# Mutating a nanobody against a bacterial four helix bundle protein

The target is a four helix bundle protein from bacteria: MGEEKENIIVDKSYAFALRVIKLYKYLTLEQREFVLAKQLLRSGTSIGANVEEAIAASSKADFVHKLNIAAKEARETSYWLRLLKDSQYIPENAFDSIHEDCLEIRKIISKILITMKSNS

The starting nanobody, numbered sequentially along its chain, is: EVQLQASGGGLVQPGGSLRLSCAASGISSSLLLMSWYRQAPGKQREVVATIILPIPTLYQDSVEGRFTISRDMAKNTVYLQMNSLKPEDTAVYFCNANLVSNLDDDYWGQGTQVTVSS

Predicted starting complex, target first:
Amino acid sequence: MGEEKENIIVDKSYAFALRVIKLYKYLTLEQREFVLAKQLLRSGTSIGANVEEAIAASSKADFVHKLNIAAKEARETSYWLRLLKDSQYIPENAFDSIHEDCLEIRKIISKILITMKSNS
Amino acid sequence: EVQLQASGGGLVQPGGSLRLSCAASGISSSLLLMSWYRQAPGKQREVVATIILPIPTLYQDSVEGRFTISRDMAKNTVYLQMNSLKPEDTAVYFCNANLVSNLDDDYWGQGTQVTVSS
């Protein structure tokens, strides 16, 4: 009641996951690309899943660990998106839009991790 | 433009308490995180506490259990409640903020002096 509020990285990673799901549907239904699409879906939705686990962490070390996993998933997602663009499965303007969201999430996680390192 | 106004410093005896405030204004995008730093004479500036919305708060080991960082979202203000103060807490305290729209730049408030002396 009322205390749970916006968490910018939770909100952005969830919104990104929804965009990844939409892209997955486009790839499988319209482009008939299933292999790279499944890889994108897994990595792209795992970012938010690991952010949620970090929020529930019982220790500072566990929090850092889960965010590092989310960062790795975001880097992997960027790779699949670039492959899909360069192999011409998605148009450049769609790639630019979703990839920018991925890069923003990467930068946010990086800033959090750097801040935590300064605290230790 | 973004401005951070820190206040609440002062002189206290060991074991005393102070509450620092940092009000943010001129903000056009979401705050990612706000932190308190401190700098004692002859030492490097160090982070004391950080609050990331709405993620668990983080503390330097030497202040954990004594200091509490909190935030008033409606006022864009962060607080540092400092209890059980020790002479080694003597420093100039600075607030710092990062915005989602400009993650590469830190925004700093002016310092507020905290002095703990017997």
């Amino acid at each position: 009641m009322g205390e749970e509020k916006e968490n910018i990285i939770v909100d952005k990673s969830y919104a990104f996951a929804l965009r990844v799901i939409k892209l997955y549907k486009y790839l499988t239904l319209e482009q008939r690309e299933f292999v790279l699409a499944k890889q994108l879906l897994r990595s792209g939705t795992s970012i938010g899943a690991n952010v949620e686990e970090a929020i529930a962490a019982s220790s500072k070390a566990d929090f850092v660990h889960k965010l590092n996993i989310a960062a790795k998933e975001a880097r992997e997602t960027s790779y699949w998106l670039r492959l899909l663009k360069d192999s011409q499965y998605i148009p450049e303007n769609a790639f630019d839009s979703i990839h920018e969201d991925c890069l923003e999430i990467r930068k946010i996680i990086s800033k959090i991790l750097i801040t935590m390192k300064s605290n230790s | 433009e973004v401005q951070l106004q820190a206040s609440g410093g002062g002189l206290v005896q060991p074991g005393g308490s102070l509450r620092l405030s940092c009000a943010a204004s001129g903000i056009s995008s979401s705050l990612l995180l706000m932190s308190w730093y401190r700098q004692a004479p002859g030492k490097q500036r160090e982070v004391v506490a950080t609050i990331i919305l709405p993620i668990p708060t983080l503390y330097q080991d030497s202040v954990e259990g004594r200091f509490t960082i909190s935030r008033d979202m409606a006022k864009n203000t962060v607080y540092l409640q400092m209890n059980s103060l020790k002479p080694e807490d003597t420093a100039v305290y600075f607030c710092n903020a990062n915005l989602v729209s400009n993650l590469d730049d830190d925004y700093w408030g002016q310092g507020t002096q905290v002095t703990v002396s017997s």

None of these binders has been made or assayed, so every structure and binding effect described is a prediction.

## Positions across the three binding loops

Round 1 makes D106L in the binder's CDR3, and the calculation disfavors it. The mutation exchanges a negative charge for a hydrophobic side chain. Neither the starting design nor the variant is placed reliably on the target, so no contact explains the difference. The starting design remains the incumbent, the best design so far and the one on which the next mutation is made.

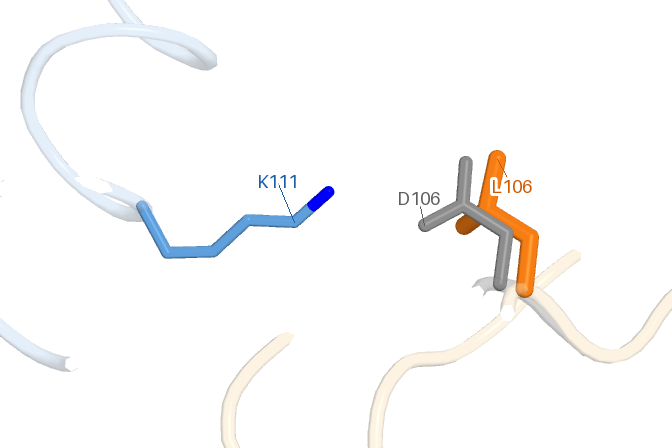
D106L is shown near target K111, with the old side chain in gray, the new one in orange and target residues in blue. The close-ups each come from a single predicted structure, whose polar contacts are dashed; some don't hold up in repeat predictions, and the text doesn't count them.

Round 2 tries T50S in CDR2, which is predicted to bind more weakly. Serine keeps the hydroxyl of threonine but lacks its methyl group. That bit of nonpolar bulk may matter, although the pose is too uncertain to show how.

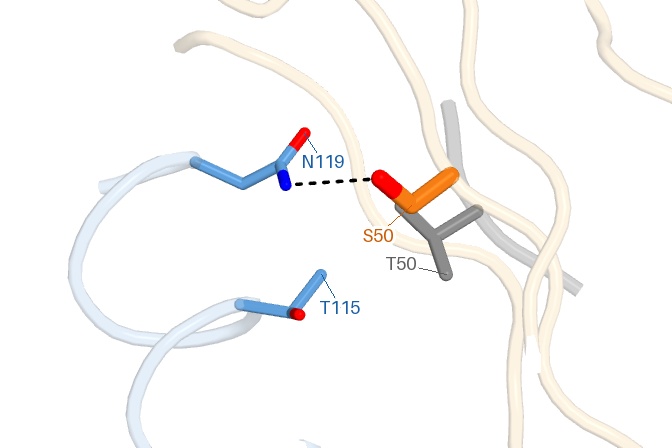
T50S is shown with target T115 and N119.

In round 3, S30I in CDR1 and P54Y in CDR2 together give a predicted loss. Both add bulk, and the second removes a proline's restraint on the backbone. The complex remains poorly defined, and the two effects cannot be separated.

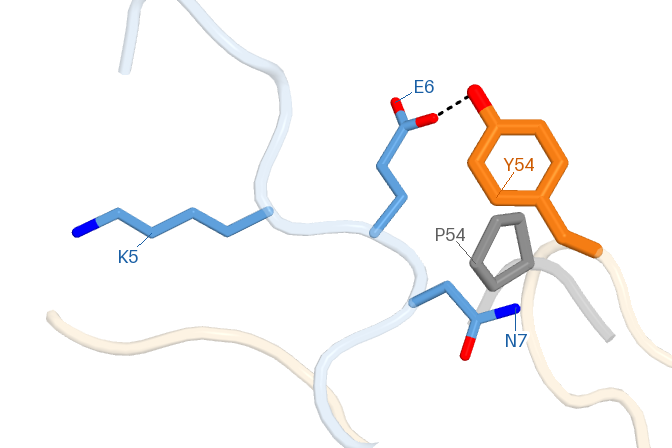
P54Y is shown with target K5, E6 and N7.

Round 4 changes the same positions with S30P and P54G, a pair the calculation disfavors. Proline restricts the backbone and glycine frees it, so this plausibly stiffens CDR1 while loosening CDR2. There are no dependable contacts to interpret.

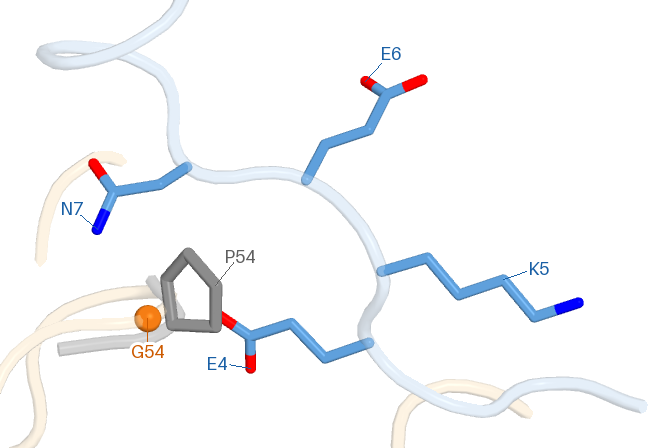
P54G is shown with target E4, K5, E6 and N7.

Round 5 returns to CDR2 with T50L, and predicted binding is about unchanged. The pose stays unresolved and the incumbent is kept. Read alongside round 2, the result suggests that this position can spare its hydroxyl more easily than its nonpolar bulk.

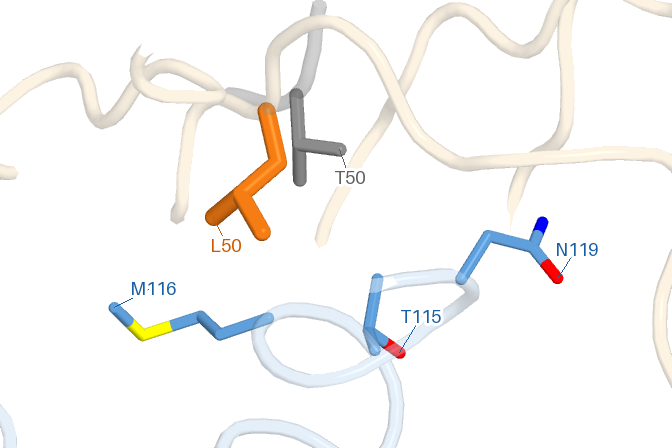
T50L is shown with target T115, M116 and N119.

Round 6 combines I55L and Y59E in the binder's CDR2, and the variant is predicted to bind more weakly. One mutation moves the branch point of a hydrophobic side chain, while the other replaces an aromatic ring with an acid. Without a credible pose, neither can be singled out.

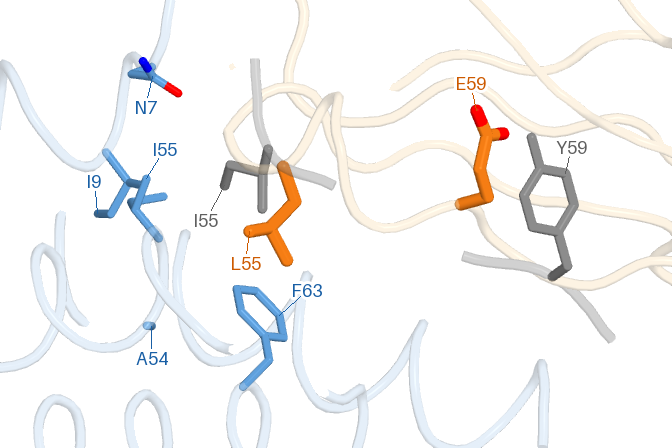
Binder mutations I55L and Y59E are shown with target N7, I9, A54, I55 and F63.

For round 7, L33F in CDR1 accompanies Y59F in CDR2, and the outcome is a predicted loss. The first puts a rigid ring in place of leucine, and the second removes the hydroxyl from tyrosine. The modelled complex is too uncertain to supply a reason.

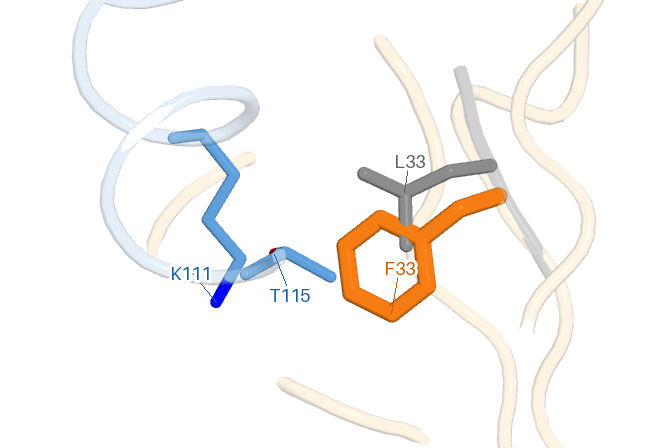
L33F is shown with target K111 and T115.

Round 8 introduces L53G and P54G in CDR2, and the calculation disfavors them. Consecutive glycines make a loop more flexible, which can raise the cost of ordering it against a partner. That is only a possibility here, since no settled binding mode appears.

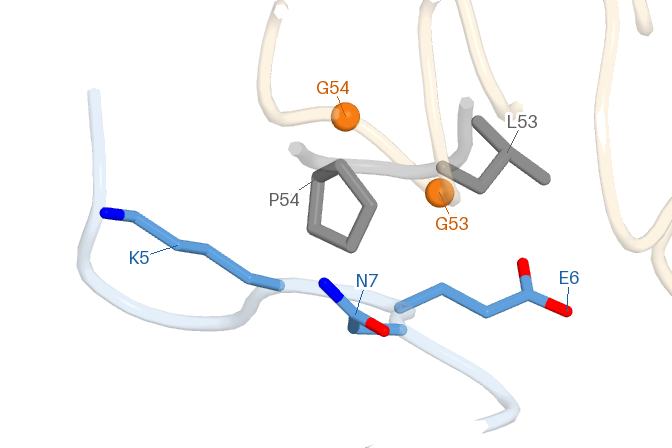
P54G and L53G are shown with target K5, E6 and N7.

Round 9 makes N98K in CDR3, with essentially no predicted change in binding. A longer, positively charged side chain seems to be tolerated, but it brings no clearer placement on the target. The incumbent stays.

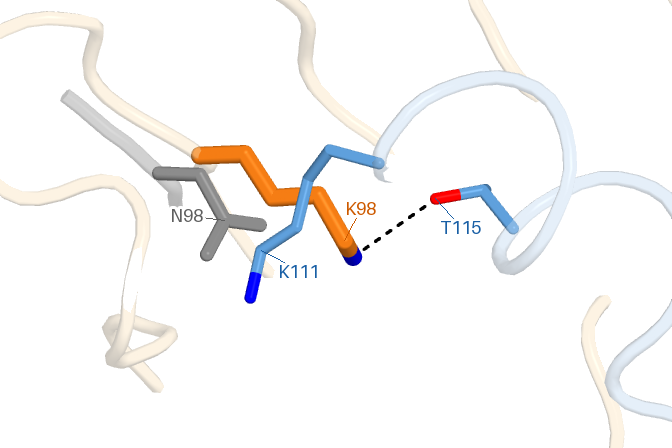
N98K is shown with target K111 and T115.

Round 10 gives that position the opposite charge with N98E, which is predicted to bind more weakly. Glutamate thus appears less suitable than either asparagine or lysine. With the pose still in doubt, this preference cannot be tied to any target residue.

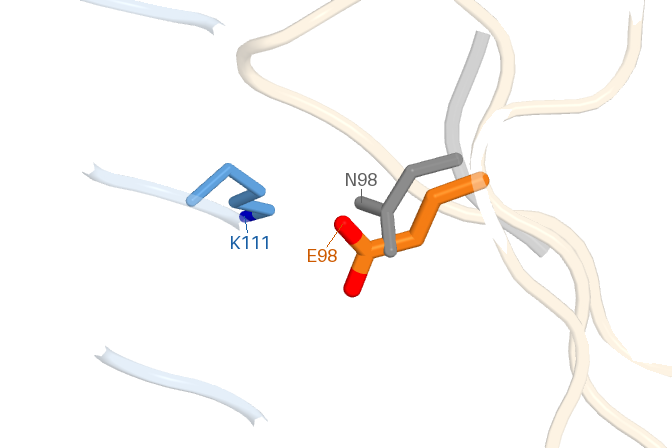
N98E is shown with target K111.

Round 11 tests L53G alone, and the result is a predicted loss. Removing this CDR2 side chain is therefore unfavorable in the starting design even with binder P54 in place. No reliable contacts show whether lost packing or added flexibility is responsible.

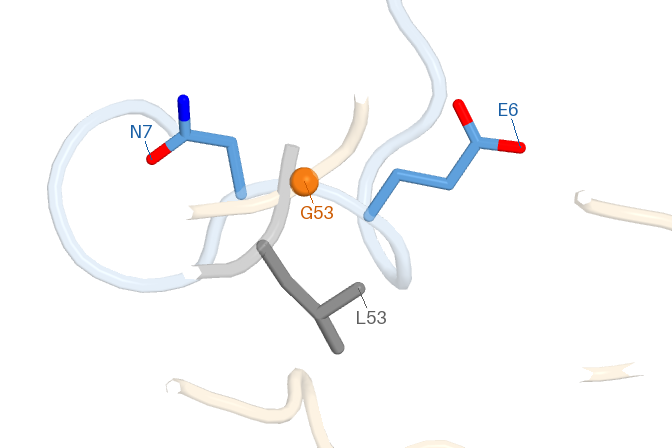
L53G is shown with target E6 and N7.

In round 12, Y59K in CDR2 is disfavored by the calculation, and again no trustworthy pose emerges. Glutamate, phenylalanine and lysine have now all appeared here in weaker predicted binders, though only lysine has been tested alone. The starting design is still the incumbent.

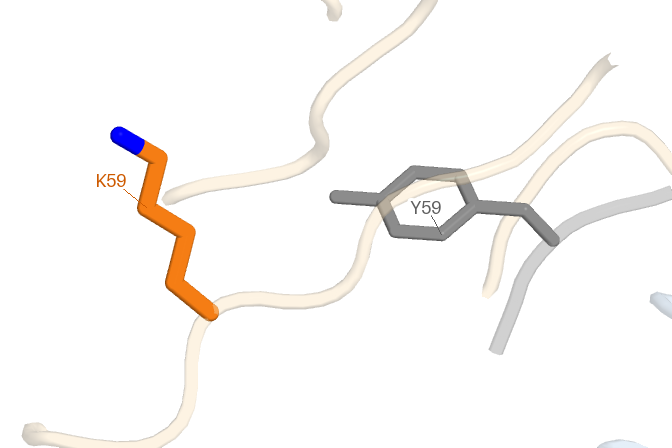
Y59K is shown with the old binder laid onto the new pose, and no target residue is close enough to be drawn.

## CDR2 and the surface around target F63

Round 13 pairs I55T with P56K in the binder's CDR2, and the variant is predicted to bind far more tightly. A well-defined complex appears for the first time. Binder K56 hydrogen bonds to the backbone of target I55 and A57, where a helix gives way to a loop, and also lies against target F63. Binder T55 makes no consistent contact.

Lysine suits such a site because its hydrocarbon stem can rest on an aromatic ring while its amino group donates hydrogen bonds to backbone carbonyls. Proline has neither the reach nor the donor. The contacts point toward K56, but the mutations arrive together, and threonine could help by changing the loop's shape or removing an awkward hydrophobic group. Both are carried into the new incumbent.

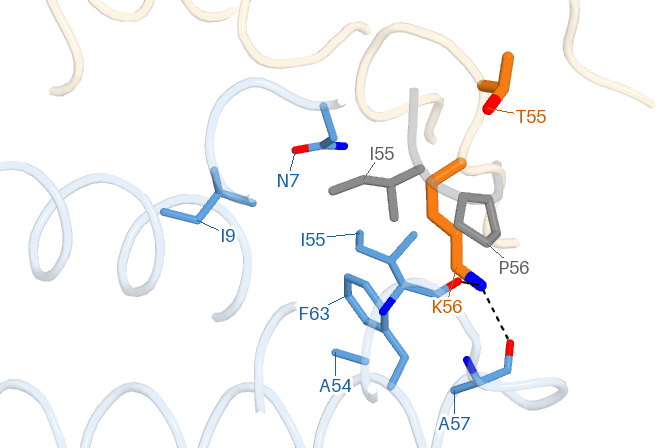
Binder mutations P56K and I55T are shown with target N7, I9, A54, I55, A57 and F63.

Round 14 makes I52N in CDR2, and the predicted loss is large. In the incumbent, binder I52 nestles against target F63 and I112, bridging hydrophobic residues on separate helices. With asparagine, the binder no longer has a reliable pose. The two side chains are similar in size, so polarity is the likely problem: an amide is costly to bury among groups that cannot hydrogen bond with it. The mutation is discarded.

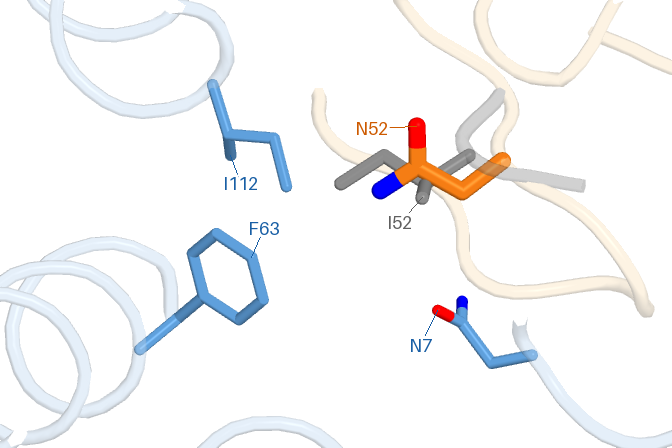
I52N is shown with target N7, F63 and I112, with the variant laid onto the earlier design's pose.

Round 15 combines L53G and L58V in CDR2, and the calculation favors the pair. Binder V58 keeps leucine's contacts with target K60, F63 and M116, so a shorter hydrophobic side chain can evidently serve this patch. Around target N7, the contacts rearrange. Binder L53 had a backbone hydrogen bond to it, whereas G53 only grazes it. Binder I52 picks up a backbone hydrogen bond to that asparagine, and binder P54 stops packing against it.

Glycine may let the loop settle differently, or valine may fit more neatly, and this round cannot distinguish the two. L53G alone was a predicted loss in round 11, so either its effect depends on the surrounding sequence or L58V outweighs it. Both mutations join the incumbent.

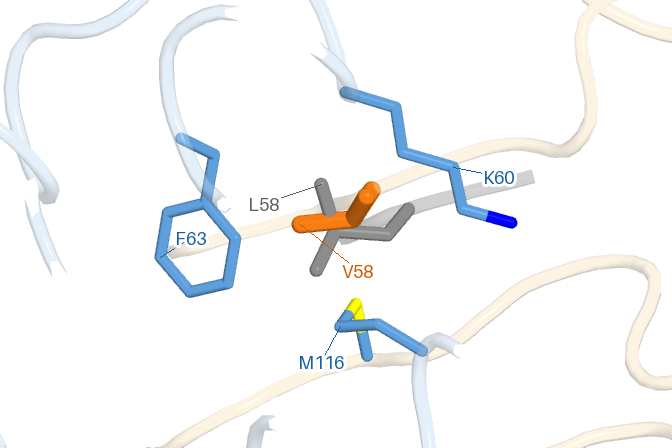
L58V is shown with target K60, F63 and M116.

## The target helix from K107 to M116 and its neighbors

In round 16, V58G in CDR2 and L103F in CDR3 yield a variant predicted to bind far more weakly. Before the change, binder V58 covers target K60, F63 and M116, while binder L103 rests on target I108 and the flanking K107 and K111. Afterward, the complex cannot be modelled with confidence. Glycine leaves no side chain for the first patch, and phenylalanine may be too broad for the second. Either could account for the result, and neither is kept.

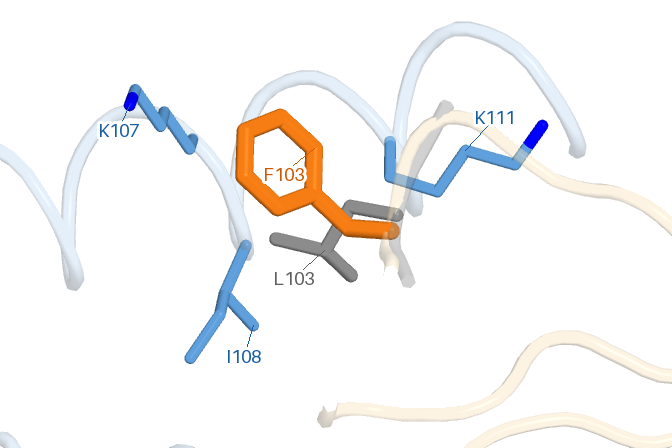
L103F is shown with target K107, I108 and K111, with the variant laid onto the earlier design's pose.

Round 17 introduces S30F and L32M in CDR1, which the calculation strongly disfavors. Binder F30 packs against target I8, which serine only brushed, and binder D104 gains a salt bridge to target K107. However, binder L32 had reached target I108, K111 and I112, and methionine retains only I108.

Branched leucine may fill that part of the helix surface better than a linear side chain does, though the new ring could also be displacing the loop. Whichever is responsible, new contacts do not guarantee a better prediction when established packing is lost. The incumbent stands.

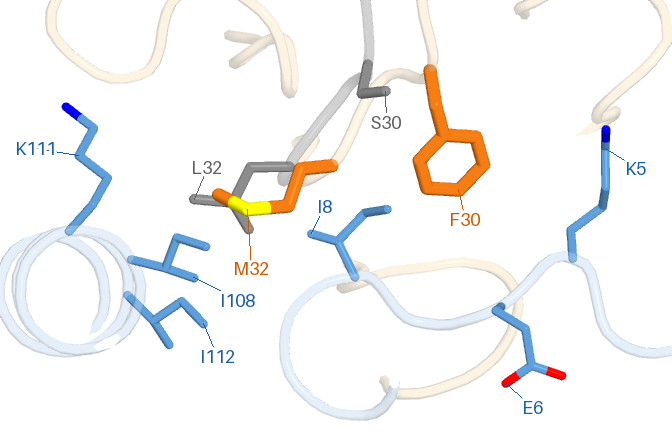
L32M and S30F are shown with target K5, E6, I8, I108, K111 and I112.

Round 18 makes L33M in CDR1, and the variant is predicted to bind more tightly. Methionine preserves leucine's contacts with target I112 and T115 and extends to target K111. Its longer, flexible side chain probably follows the helix more closely, using the hydrocarbon portion of the lysine as a packing surface. The rigid phenylalanine of round 7 brought no such gain, although it came with a second mutation in a different background.

The neighbors adjust as well. Binder V100 gains contact with target I108, while binder L32 lets go of target K111 and binder I52 of target I112. The benefit belongs to this single mutation but may arise from the repacking as a whole. This variant becomes the incumbent.

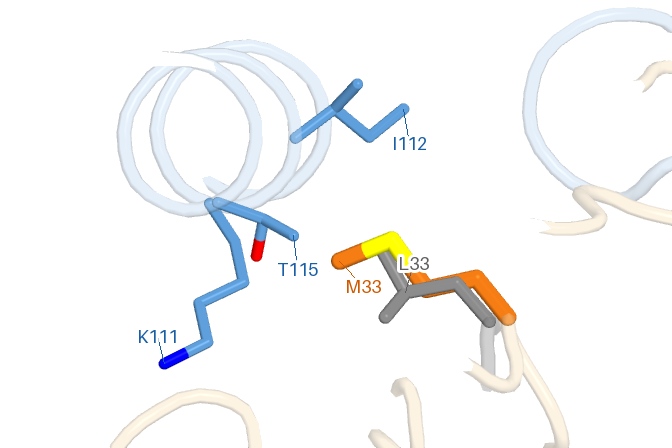
L33M is shown with target K111, I112 and T115.

Round 19 combines M34R in CDR1 with I52V in CDR2, for a predicted loss. Binder position 34 has no steady contact with the target as either residue. At position 52, valine shows a backbone hydrogen bond to target N7 but loses isoleucine's packing against target F63. Binder V100 also loses its contact with target I108.

Valine may be too short to reach the aromatic ring, which would agree with the need for hydrophobic packing inferred from I52N. Arginine could also disturb the nanobody itself, since position 34 usually points into the core. Neither mutation is carried forward.

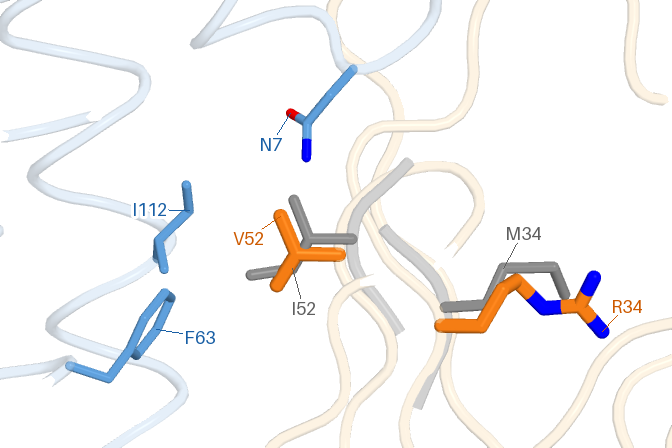
I52V and M34R are shown with target N7, F63 and I112.

## The whole interface

The best design overall is the incumbent from round 18, carrying L33M, L53G, I55T, P56K and L58V. It has a confidently modelled interface and is predicted to bind far more tightly than the starting nanobody.

Its sequence is: EVQLQASGGGLVQPGGSLRLSCAASGISSSLLMMSWYRQAPGKQREVVATIIGPTKTVYQDSVEGRFTISRDMAKNTVYLQMNSLKPEDTAVYFCNANLVSNLDDDYWGQGTQVTVSS

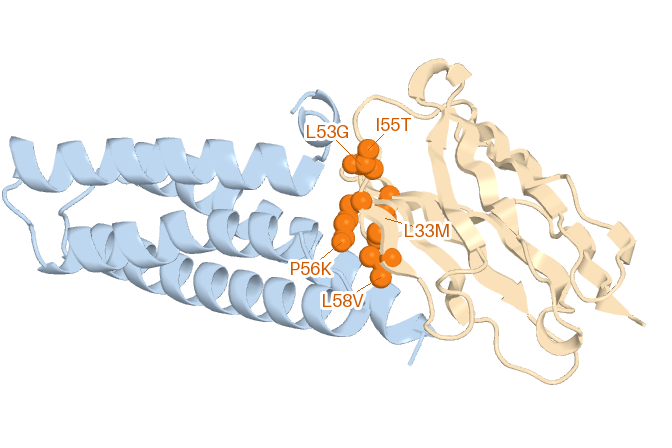
The whole final complex is shown with the target in pale blue, the binder in pale orange and the side chains that differ from the start as orange spheres.

The predictions favor a binder that covers two adjoining, largely hydrophobic surfaces. The first centers on target F63, with K60 and M116 nearby. Here they favor isoleucine at binder position 52, an aliphatic residue such as valine at 58, and lysine at 56, which both packs against the ring and hydrogen bonds to the backbone of target I55 and A57. Binder T50 adds packing against target M116. The evidence for K56 and V58 is shared with their partner mutations, T55 and G53.

The second surface is the target helix bearing I108, K111, I112 and T115. The preferred designs meet it with nonaromatic hydrophobic side chains: leucine at binder position 32, methionine at 33, valine at 100 and leucine at 103. A salt bridge from binder D106 to target K111 complements this packing and may explain the predicted cost of D106L. Toward the edges, framework V47 of the binder rests on target T115, S118 and N119, binder P54 touches target E3 and E6, and binder T55 also reaches target E3.

The clearest thing to avoid is a polar side chain such as asparagine at binder position 52. Single mutations in the starting design also argue against losing the acid at 106, shrinking 50 to serine, or introducing lysine at 59 or glutamate at 98. Paired mutations give more tentative warnings against valine at 52, glycine at 58, methionine at 32, replacing the proline at 54, and aromatic rings at 30, 33 or 103. Overall, the predictions favor closely fitting aliphatic side chains on both surfaces, with charged groups placed where the target offers them a partner.